Substitutions in a nanobody against the chaperone NapD

The starting design is a 125-residue nanobody modelled against NapD from Thalassotalea, with its CDR3 loop lying along a strand of the target and its other contacts gathered on a neighbouring helical face.

Target sequence, possibly one domain of the protein: MNNVEYHVASFVAHVMPEDIDELSELINLQQGGQVHAVSEDGKIVFTIEASSHKAVDHLIAPIQIHKKVMSLSPVYHQYLNEQQAS

Starting nanobody: QVQLVESGGGVVQPGRSLRLSCAASGSTSNIRIMGWYRQAPGKQRELVASIRISDGSTNYADSVKGRFTISRDNSKNTMYLQMNSLKPEDTAVYYCYAWVRDGIYGGFYPVTYYWGQGTQVTVSS

In silico complex, binder last:
């Protein structure tokens, strides 16, 4: 019997300073995406919440390939697995 | 520190129009994006429209393109959503939101989302 999983993955995107608001909006539009902080030099700190690792990968793909995203670095990935409690 | 107050919701027949307003007050100089989400019963909240403050660029959900127009009056800190050719599928609670860059901590600006209380839009015969 497979568990229901809940994944939270954190990322930092690097964009040009003038593109921060545009790319932050793109990230916020992803299902489960949320921007938490930005820096003046173009770093955008955000999370993706999804039901699986594969779902996280699909949600970040449009950000990762975006022409204005110079780099995308994962910070960490956390999930909850209810099977481990029993 | 930002307060948002929506108005303009109501009950209308299909094909009619409504205009929603969202008045922002408080520390409004740091607002970067404003917009509207809606949520119908039993459905996930979805973006309807947004406007970027820096350059006026707009974004619309495909389901409302050509029918809805977002605009902003800087002198009154008020955002509007003109909703034309309304359909029963547009029935939802409409929420105004603002995306704000708050103070600076170690070279980063925390991002805060402010939400209005919502205004009901009902489109039915």
């Amino acid at each position: 019997m497979n568990n229901v999983e809940y994944h939270v993955a954190s990322f930092v995107a690097h964009v040009m300073p003038e593109d921060i608001d545009e790319l932050s909006e793109l990230i916020n539009l992803q299902q489960g995406g949320q921007v938490h902080a930005v820096s003046e030099d173009g770093k955008i700190v955000f999370t993706i919440e999804a039901s699986s690792h594969k779902a996280v990968d699909h949600l970040i793909a449009p950000i990762q390939i975006h022409k204005k995203v110079m780099s995308l670095s994962p910070v960490y990935h956390q999930y909850l697995n209810e099977q481990q409690a029993s | 520190q930002v307060q948002l107050v929506e108005s303009g919701g109501g009950v209308v027949q299909p094909g009619r129009s409504l205009r929603l307003s969202c008045a922002a007050s408080g520390s409004t100089s740091n607002i970067r994006i404003m917009g509207w989400y809606r949520q119908a019963p039993g459905k996930q909240r979805e973006l309807v429209a947004s406007i970027r403050i820096s350059d006026g660029s707009t974004n619309y959900a495909d389901s409302v393109k050509g029918r809805f127009t977002i605009s902003r009056d800087n002198s009154k800190n008020t955002m509007y959503l003109q909703m034309n050719s309304l359909k029963p599928e547009d029935t939802a609670v409409y929420y105004c939101y603002a995306w704000v860059r708050d103070g600076i901590y170690g070279g980063f600006y925390p991002v805060t989302y402010y939400w209005g209380q919502g205004t009901q839009v009902t489109v039915s015969s």

All structures and binding outcomes here come from computation, and none from measurement. Residues are numbered sequentially along each chain, without an antibody numbering scheme.

On the helical face, the nanobody's Arg32 and Arg101 form salt bridges with the target's Asp21, and its Arg52 forms one with Glu25. Along the strand, the nanobody's Tyr109 and Val111 make backbone hydrogen bonds with the target's Val38 and His36, while Phe108 rests on a patch around Ala37 and Val45. Each design below is compared with the baseline, the best design up to that point. Substitutions are always in the nanobody.

1. What does Arg32His/Arg101Trp/Phe108Trp do? Both arginines pair with the target's Asp21, Arg101 also touches Val38, and Phe108 covers Ala37, Val38, Ser39, Lys43 and Val45. Together the substitutions are predicted to stabilize the complex, and this design becomes the baseline. His32 hydrogen bonds to Asp21, Trp101 lies against Ile20 and Val38, and Trp108 covers the same patch as before. The framework's Tyr37 takes over from Leu47 against the target's Leu29, and its Arg45 reaches the backbone of Asn28. Burying more nonpolar surface may outweigh the lost salt bridges, though no single substitution can be credited.

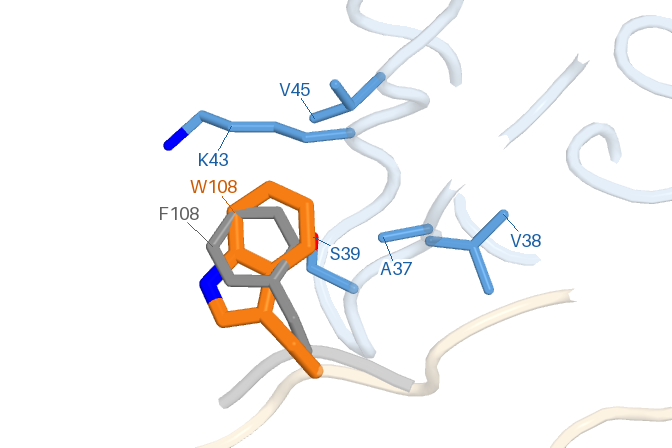
Phe108Trp beside the target's Ala37, Val38, Ser39, Lys43 and Val45, with the old side chain in gray, the new one in orange and target residues in blue. Throughout, dashed lines are the polar contacts of just the one model drawn; the text follows the consensus of the predictions, so the two can differ.

2. How does Tyr109Asn/Pro110His/Tyr113Leu fare? Tyr109 bonds to the backbone of the target's Val38 and leans on Val38 and Glu40, Pro110 only grazes His36 and Ala37, and Tyr113 rests on Asn28. The model predicts a less stable complex, so the baseline stays. Asn109 keeps its hold on Val38 but not Glu40, His110 touches Ala37, and Leu113 makes no lasting contact. The backbone bond from the nanobody's Gly107 to Glu40 also goes. Weaker support along the strand may contribute, but the three effects cannot be separated.

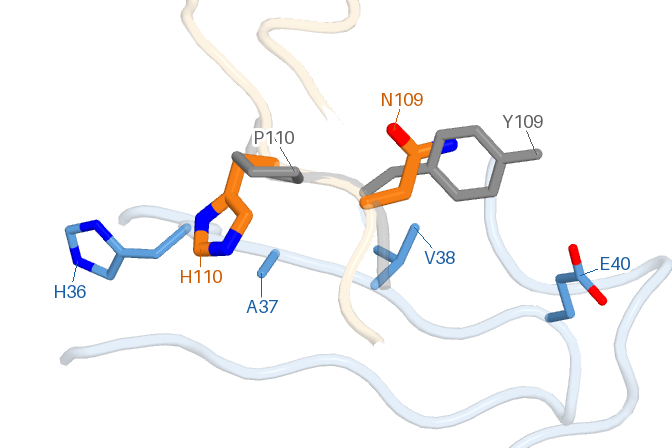
Tyr109Asn and Pro110His with the target's His36, Ala37, Val38 and Glu40.

3. His32, in CDR1, sits against the target's Asp21 and hydrogen bonds to it. What happens with His32Ile? It is predicted to destabilize the complex greatly and is dropped. The model finds no reliable placement for the nanobody, so there are no new contacts to inspect. Isoleucine cannot hydrogen bond through its side chain, and a carboxylate probably needs a polar partner here.

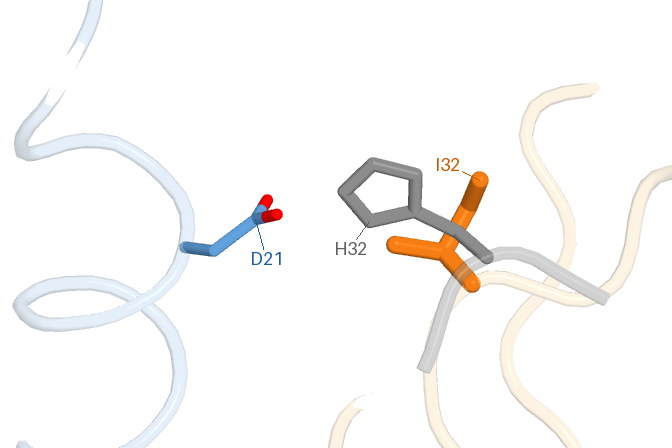
His32Ile next to the target's Asp21.

4. What follows from Trp99Phe/Pro110Leu/Val111Leu, all in CDR3? Trp99 touches the target's Asp21, Ser24 and Glu25, Pro110 skims the strand, and Val111 fits against Val35 through Val38 while bonding to the backbone of His36. Predicted stability falls, and the design is set aside. Phe99 shifts from Asp21 toward Asn28, and Leu110 remains peripheral. Leu111 keeps the backbone bond but packs only on Val38, and the nanobody's Arg45 and Gly107 lose their hydrogen bonds to the target. Leucine may fit the strand less well than valine, although it is not tested alone.

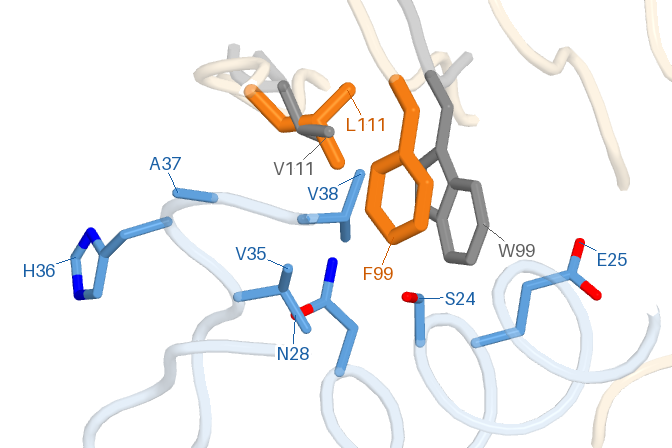
Val111Leu and Trp99Phe with the target's Ser24, Glu25, Asn28 and Val35 through Val38.

5. Tyr97 hydrogen bonds to the target's Glu25, Tyr109 lies on Val38 and Glu40, and Tyr113 touches Asn28. Where does Tyr97Phe/Tyr109Phe/Tyr113Trp lead? It leads to a large predicted destabilization, with no dependable binding arrangement, and the baseline holds. All three positions stay aromatic, but they lose their hydroxyls and position 113 grows. Which change matters, or whether it takes the combination, remains open.

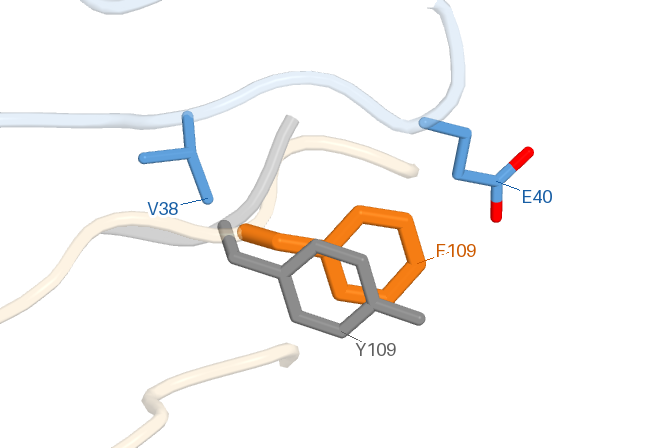
Tyr109Phe, laid onto the baseline's pose, with the target's Val38 and Glu40.

6. What about Tyr97Arg alone, at the residue that hydrogen bonds to the target's Glu25? The complex is predicted to be far less stable, and the substitution is discarded. The model cannot dock this design with confidence. Arginine could in principle pair with glutamate, but its long, charged side chain may be hard to accommodate at the base of CDR3. A nearby opposite charge does not guarantee a useful salt bridge.

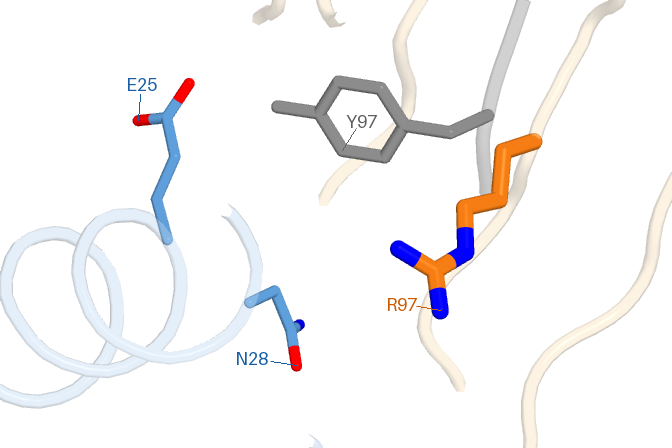
Tyr97Arg near the target's Glu25 and Asn28.

7. Tyr109 meets the target's Val38 through both backbone and side chain, and also touches Glu40. How does Tyr109Pro compare? It is predicted to destabilize the complex severely, leaving no credible pose, and is not kept. Proline lacks a backbone NH and restricts the shape of the chain, so it probably disrupts pairing with the target's strand as well as removing the aromatic ring.

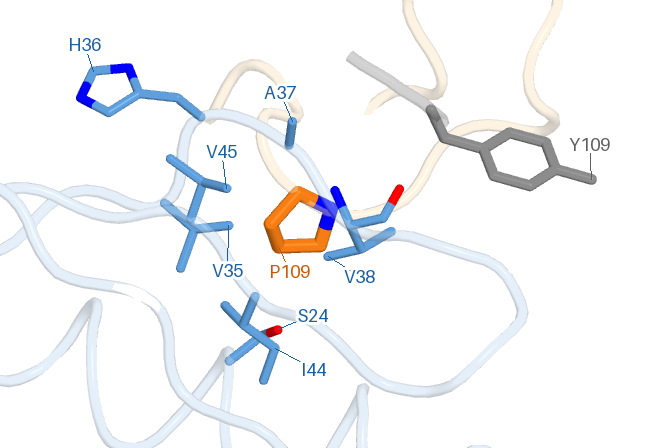
Tyr109Pro, laid onto the baseline's pose, with the target's Ser24, Val35 through Val38, Ile44 and Val45.

8. What is the effect of Ile33Arg, at a CDR1 residue that rests against the target's Asp21? Predicted stability is about the same, and the baseline keeps Ile33. Arg33 preserves the contact and adds a salt bridge to Asp21. The bridge may add little because that aspartate already has polar partners, and pairing charges carries the cost of stripping water from them.

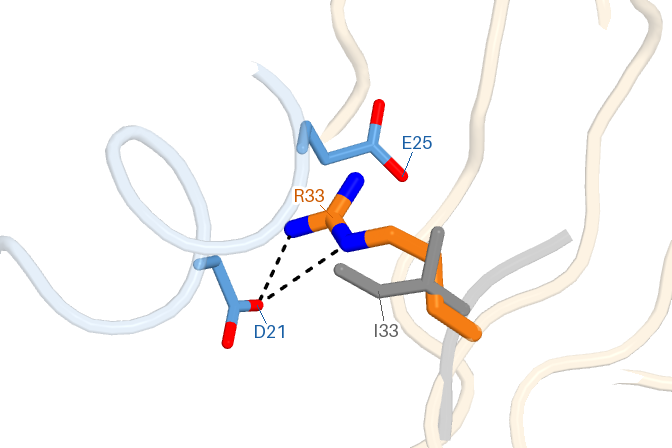
Ile33Arg with the target's Asp21 and Glu25.

9. Trp99 lies across the target's Asp21, Ser24 and Glu25. What does Trp99Asn bring? It is predicted to stabilize the complex and joins the baseline. Asn99 has no persistent contact with the target, and the nanobody's Val111 loses its packing on His36, so the contacts do not explain the gain. One possibility is that a bulky ring suits this polar, acidic stretch poorly, and a small polar residue leaves it better hydrated.

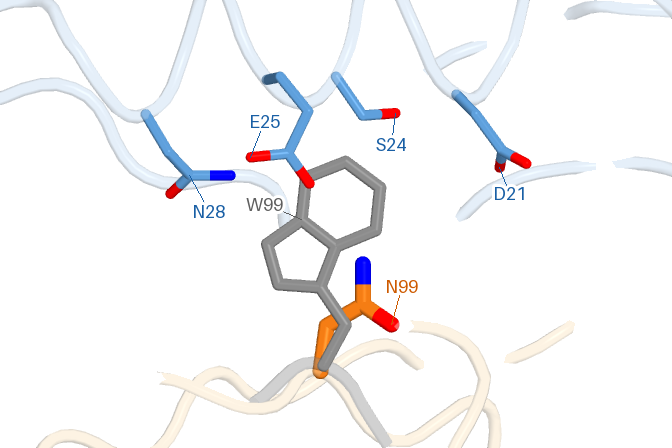
Trp99Asn with the target's Asp21, Ser24, Glu25 and Asn28.

10. How does the complex respond to Val111Gly? Val111 nestles against the target's Val35, Ala37 and Val38 and bonds to the backbone of His36. Predicted stability drops sharply, so valine stays. Gly111 retains the backbone bond but none of the packing. The nanobody's Trp101 also leaves Ile20 and Val38, and its Ile104 leaves Glu40. The valine side chain appears both to cover nonpolar surface and to steady the surrounding loop.

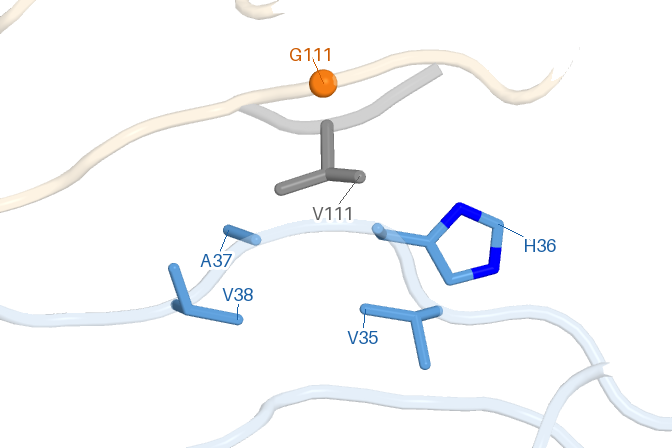
Val111Gly with the target's Val35, His36, Ala37 and Val38.

11. In the present baseline, Tyr97 both touches the target's Glu25 and hydrogen bonds to it. What comes of Tyr97Thr? The model predicts essentially no change in stability, and tyrosine is retained. Thr97 makes no regular contact with the target, which suggests that the bond to Glu25 is dispensable here. The earlier result with arginine therefore more likely reflects what arginine introduces than what tyrosine provides.

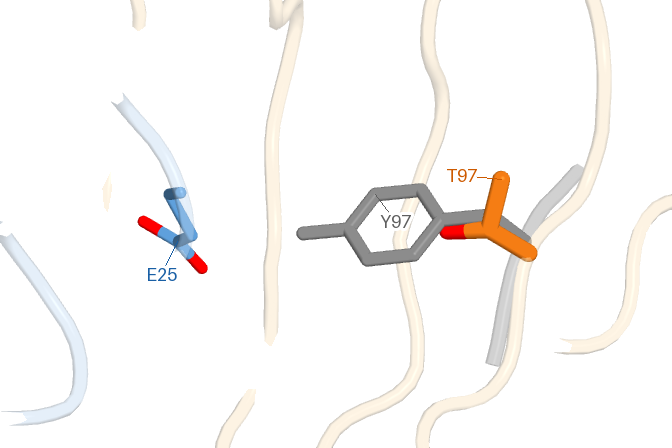
Tyr97Thr and the target's Glu25.

12. What does His32Leu/Arg52Lys/Gly107Ala do? His32 hydrogen bonds to the target's Asp21, Arg52 in CDR2 now forms a salt bridge with that same residue, and Gly107 bonds to the backbone of Glu40. A large destabilization is predicted, with no trustworthy pose, and none of the three is carried forward. Leucine at 32 echoes the nonpolar substitution in design 3 and might be enough to explain this, but the other two could also contribute.

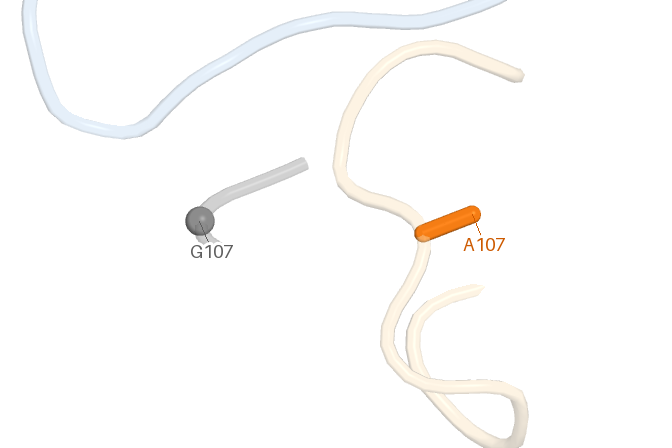
Gly107Ala laid onto the baseline's pose, with no target residue close enough to be drawn.

13. Gly107 reaches the target's Glu40 through a backbone hydrogen bond. How does Gly107Trp turn out? It is predicted to destabilize the complex, and glycine remains. Trp107 loses the bond and merely brushes Val38, Ser39 and Glu40. The nanobody's Ile104 comes off Glu40, and Tyr109 no longer packs on Val38. Glycine probably permits a backbone shape that a large residue disfavors.

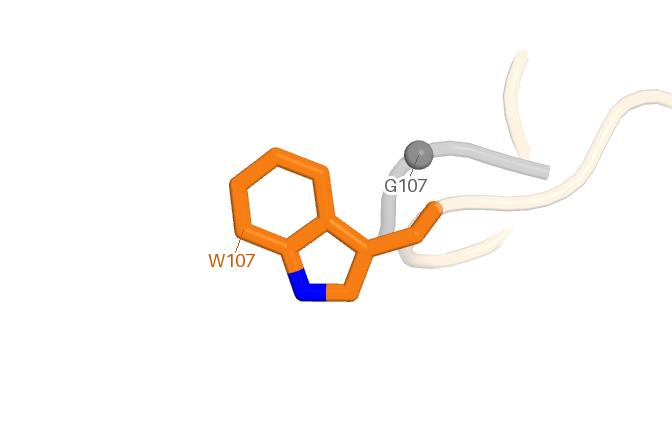
Gly107Trp, with no target residue near enough to be drawn.

14. What happens with Tyr109Leu, where the tyrosine pairs with the backbone of the target's Val38 and lies on Val38 and Glu40? The complex comes out less stable in the prediction, and the baseline is unchanged. Leu109 keeps the backbone bond and touches Val38 and Ser39, but not Glu40. The nanobody's Ile104 and Gly107 lose Glu40 too. Much as design 2 hinted, tyrosine seems to help hold this part of CDR3 against the target's loop.

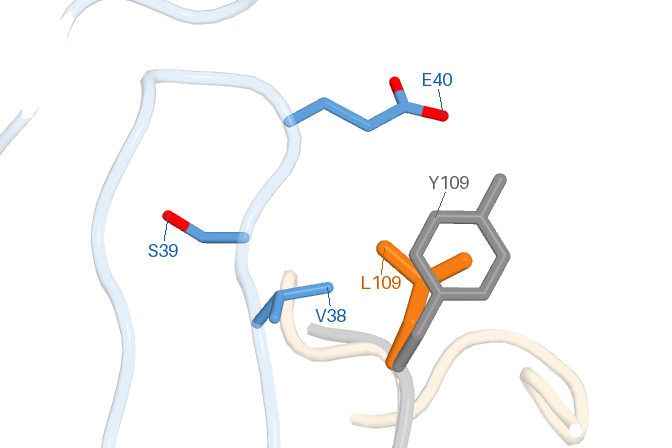
Tyr109Leu with the target's Val38, Ser39 and Glu40.

15. Tyr113, near the end of CDR3, rests on the target's Asn28 and in this baseline hydrogen bonds to it. What does Tyr113Gln change? It leaves predicted stability roughly where it was and is not adopted. Gln113 still touches Asn28, without the hydrogen bond. An aromatic ring seems unnecessary for this contact.

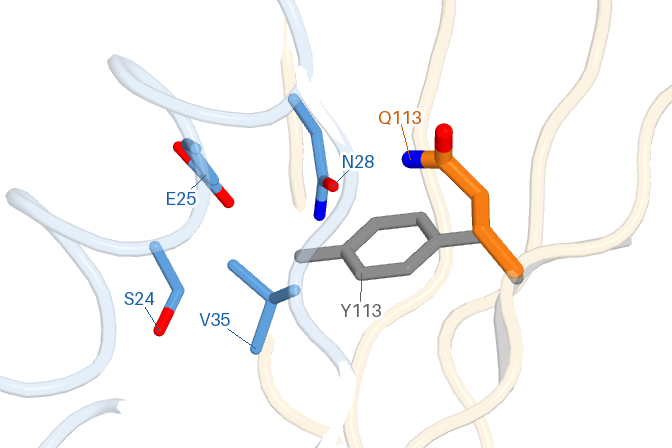
Tyr113Gln with the target's Ser24, Glu25, Asn28 and Val35.

16. And Tyr113Phe, which removes the hydroxyl from that same partner of the target's Asn28? Again the prediction hardly moves, and tyrosine stays. Phe113 packs against Asn28 with no hydrogen bond. Since glutamine and phenylalanine both serve, the position appears fairly tolerant, and its hydrogen bond probably contributes little.

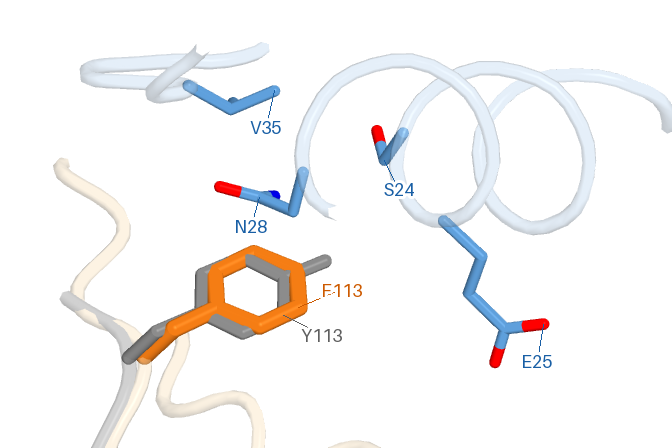
Tyr113Phe with the target's Ser24, Glu25, Asn28 and Val35.

17. How does Trp101Arg/Trp108Glu/Val111Met fare? Trp101 covers the target's Ile20 and Val38, Trp108 spans the patch from Ala37 to Val45, and Val111 fits along the strand. The set is predicted to destabilize the complex strongly and is rejected, with no pose the model can settle on. Putting charges at two largely nonpolar contacts while lengthening a third side chain plausibly undoes the packing, though each substitution's share is unknown.

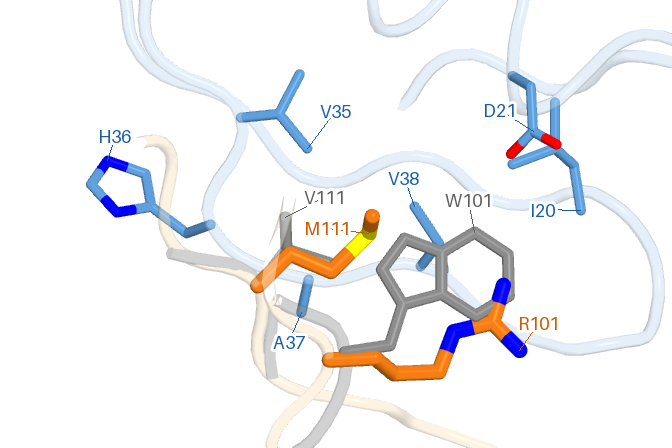
Val111Met and Trp101Arg with the target's Ile20, Asp21 and Val35 through Val38.

18. Trp108 lies over the target's Ala37, Val38, Ser39, Lys43 and Val45. What is the result of Trp108Asn? Predicted stability declines, so tryptophan is kept. Asn108 makes only glancing contact with Val38 and Ser39, and the nanobody's Ile104 loses Glu40. A small amide apparently cannot replace a broad ring on this patch. The swap that helps at position 99 hurts here, probably because the surface beneath is more hydrophobic.

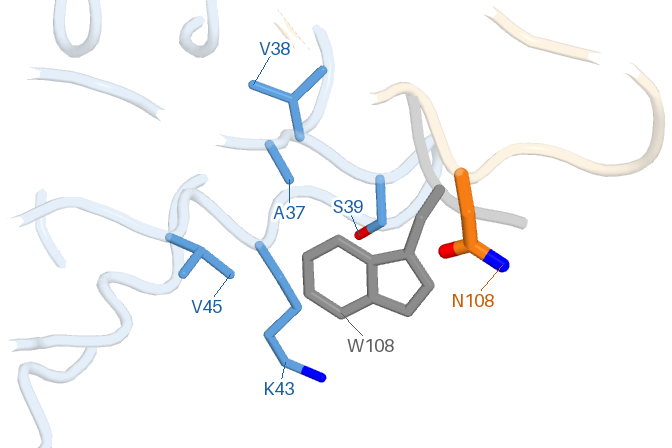
Trp108Asn with the target's Ala37, Val38, Ser39, Lys43 and Val45.

19. Pro110 sits between the nanobody's strand-pairing residues and scarcely meets the target's His36 and Ala37. What does Pro110Glu do? It is predicted to stabilize the complex and enters the baseline. Glu110 has the same faint contacts, and the nanobody's Ile104 loses its contact with Glu40, so the interface offers no clear explanation. Replacing proline may let the backbone adopt a more strand-like shape, or glutamate may simply suit an exposed site. Histidine and leucine appear here only alongside other substitutions, so they cannot settle the matter.

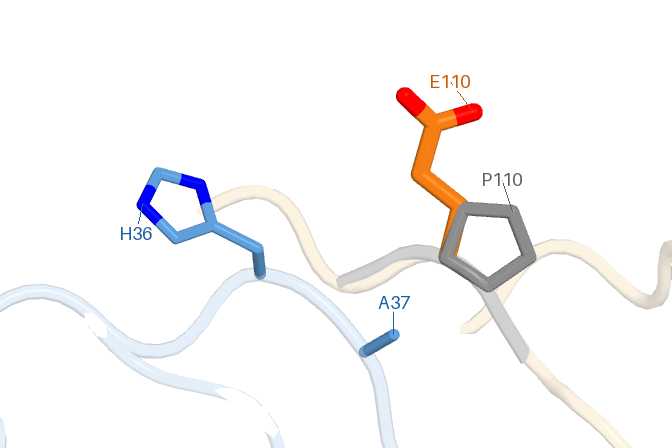
Pro110Glu with the target's His36 and Ala37.

The best design overall is design 19, which carries Arg32His/Trp99Asn/Arg101Trp/Phe108Trp/Pro110Glu. It is predicted to form a much more stable complex than the starting nanobody, and its interface is modelled with confidence.

Final nanobody: QVQLVESGGGVVQPGRSLRLSCAASGSTSNIHIMGWYRQAPGKQRELVASIRISDGSTNYADSVKGRFTISRDNSKNTMYLQMNSLKPEDTAVYYCYANVWDGIYGGWYEVTYYWGQGTQVTVSS

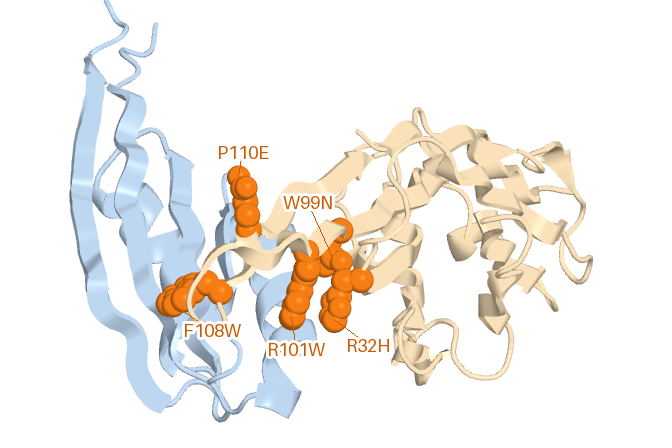
The whole final complex, with the target in pale blue, the nanobody in pale orange and the side chains that differ from the start as orange spheres.

For this target, the predictions favor a CDR3 that pairs backbone to backbone with the target's His36, Val38 and Glu40 and supports that pairing with well-fitted side chains. In the nanobody, that means glycine at 107, a broad aromatic such as tryptophan at 108, tyrosine at 109 and valine at 111. Tryptophan at 101 covers the target's Ile20 and Val38, although its benefit is never isolated. On the helical face, the predictions favor a hydrogen-bonding residue such as histidine at 32 to meet the target's Asp21, with the nanobody's Arg52 alongside.

Asparagine at 99 and glutamate at 110 are favored despite making little or no contact. Position 33 accepts isoleucine or arginine, 97 accepts tyrosine or threonine, and 113 accepts tyrosine, glutamine or phenylalanine. The predictions argue against an aliphatic residue at 32, arginine at 97, bulk at 107, a small polar residue at 108, proline or leucine at 109, and removing the side chain at 111.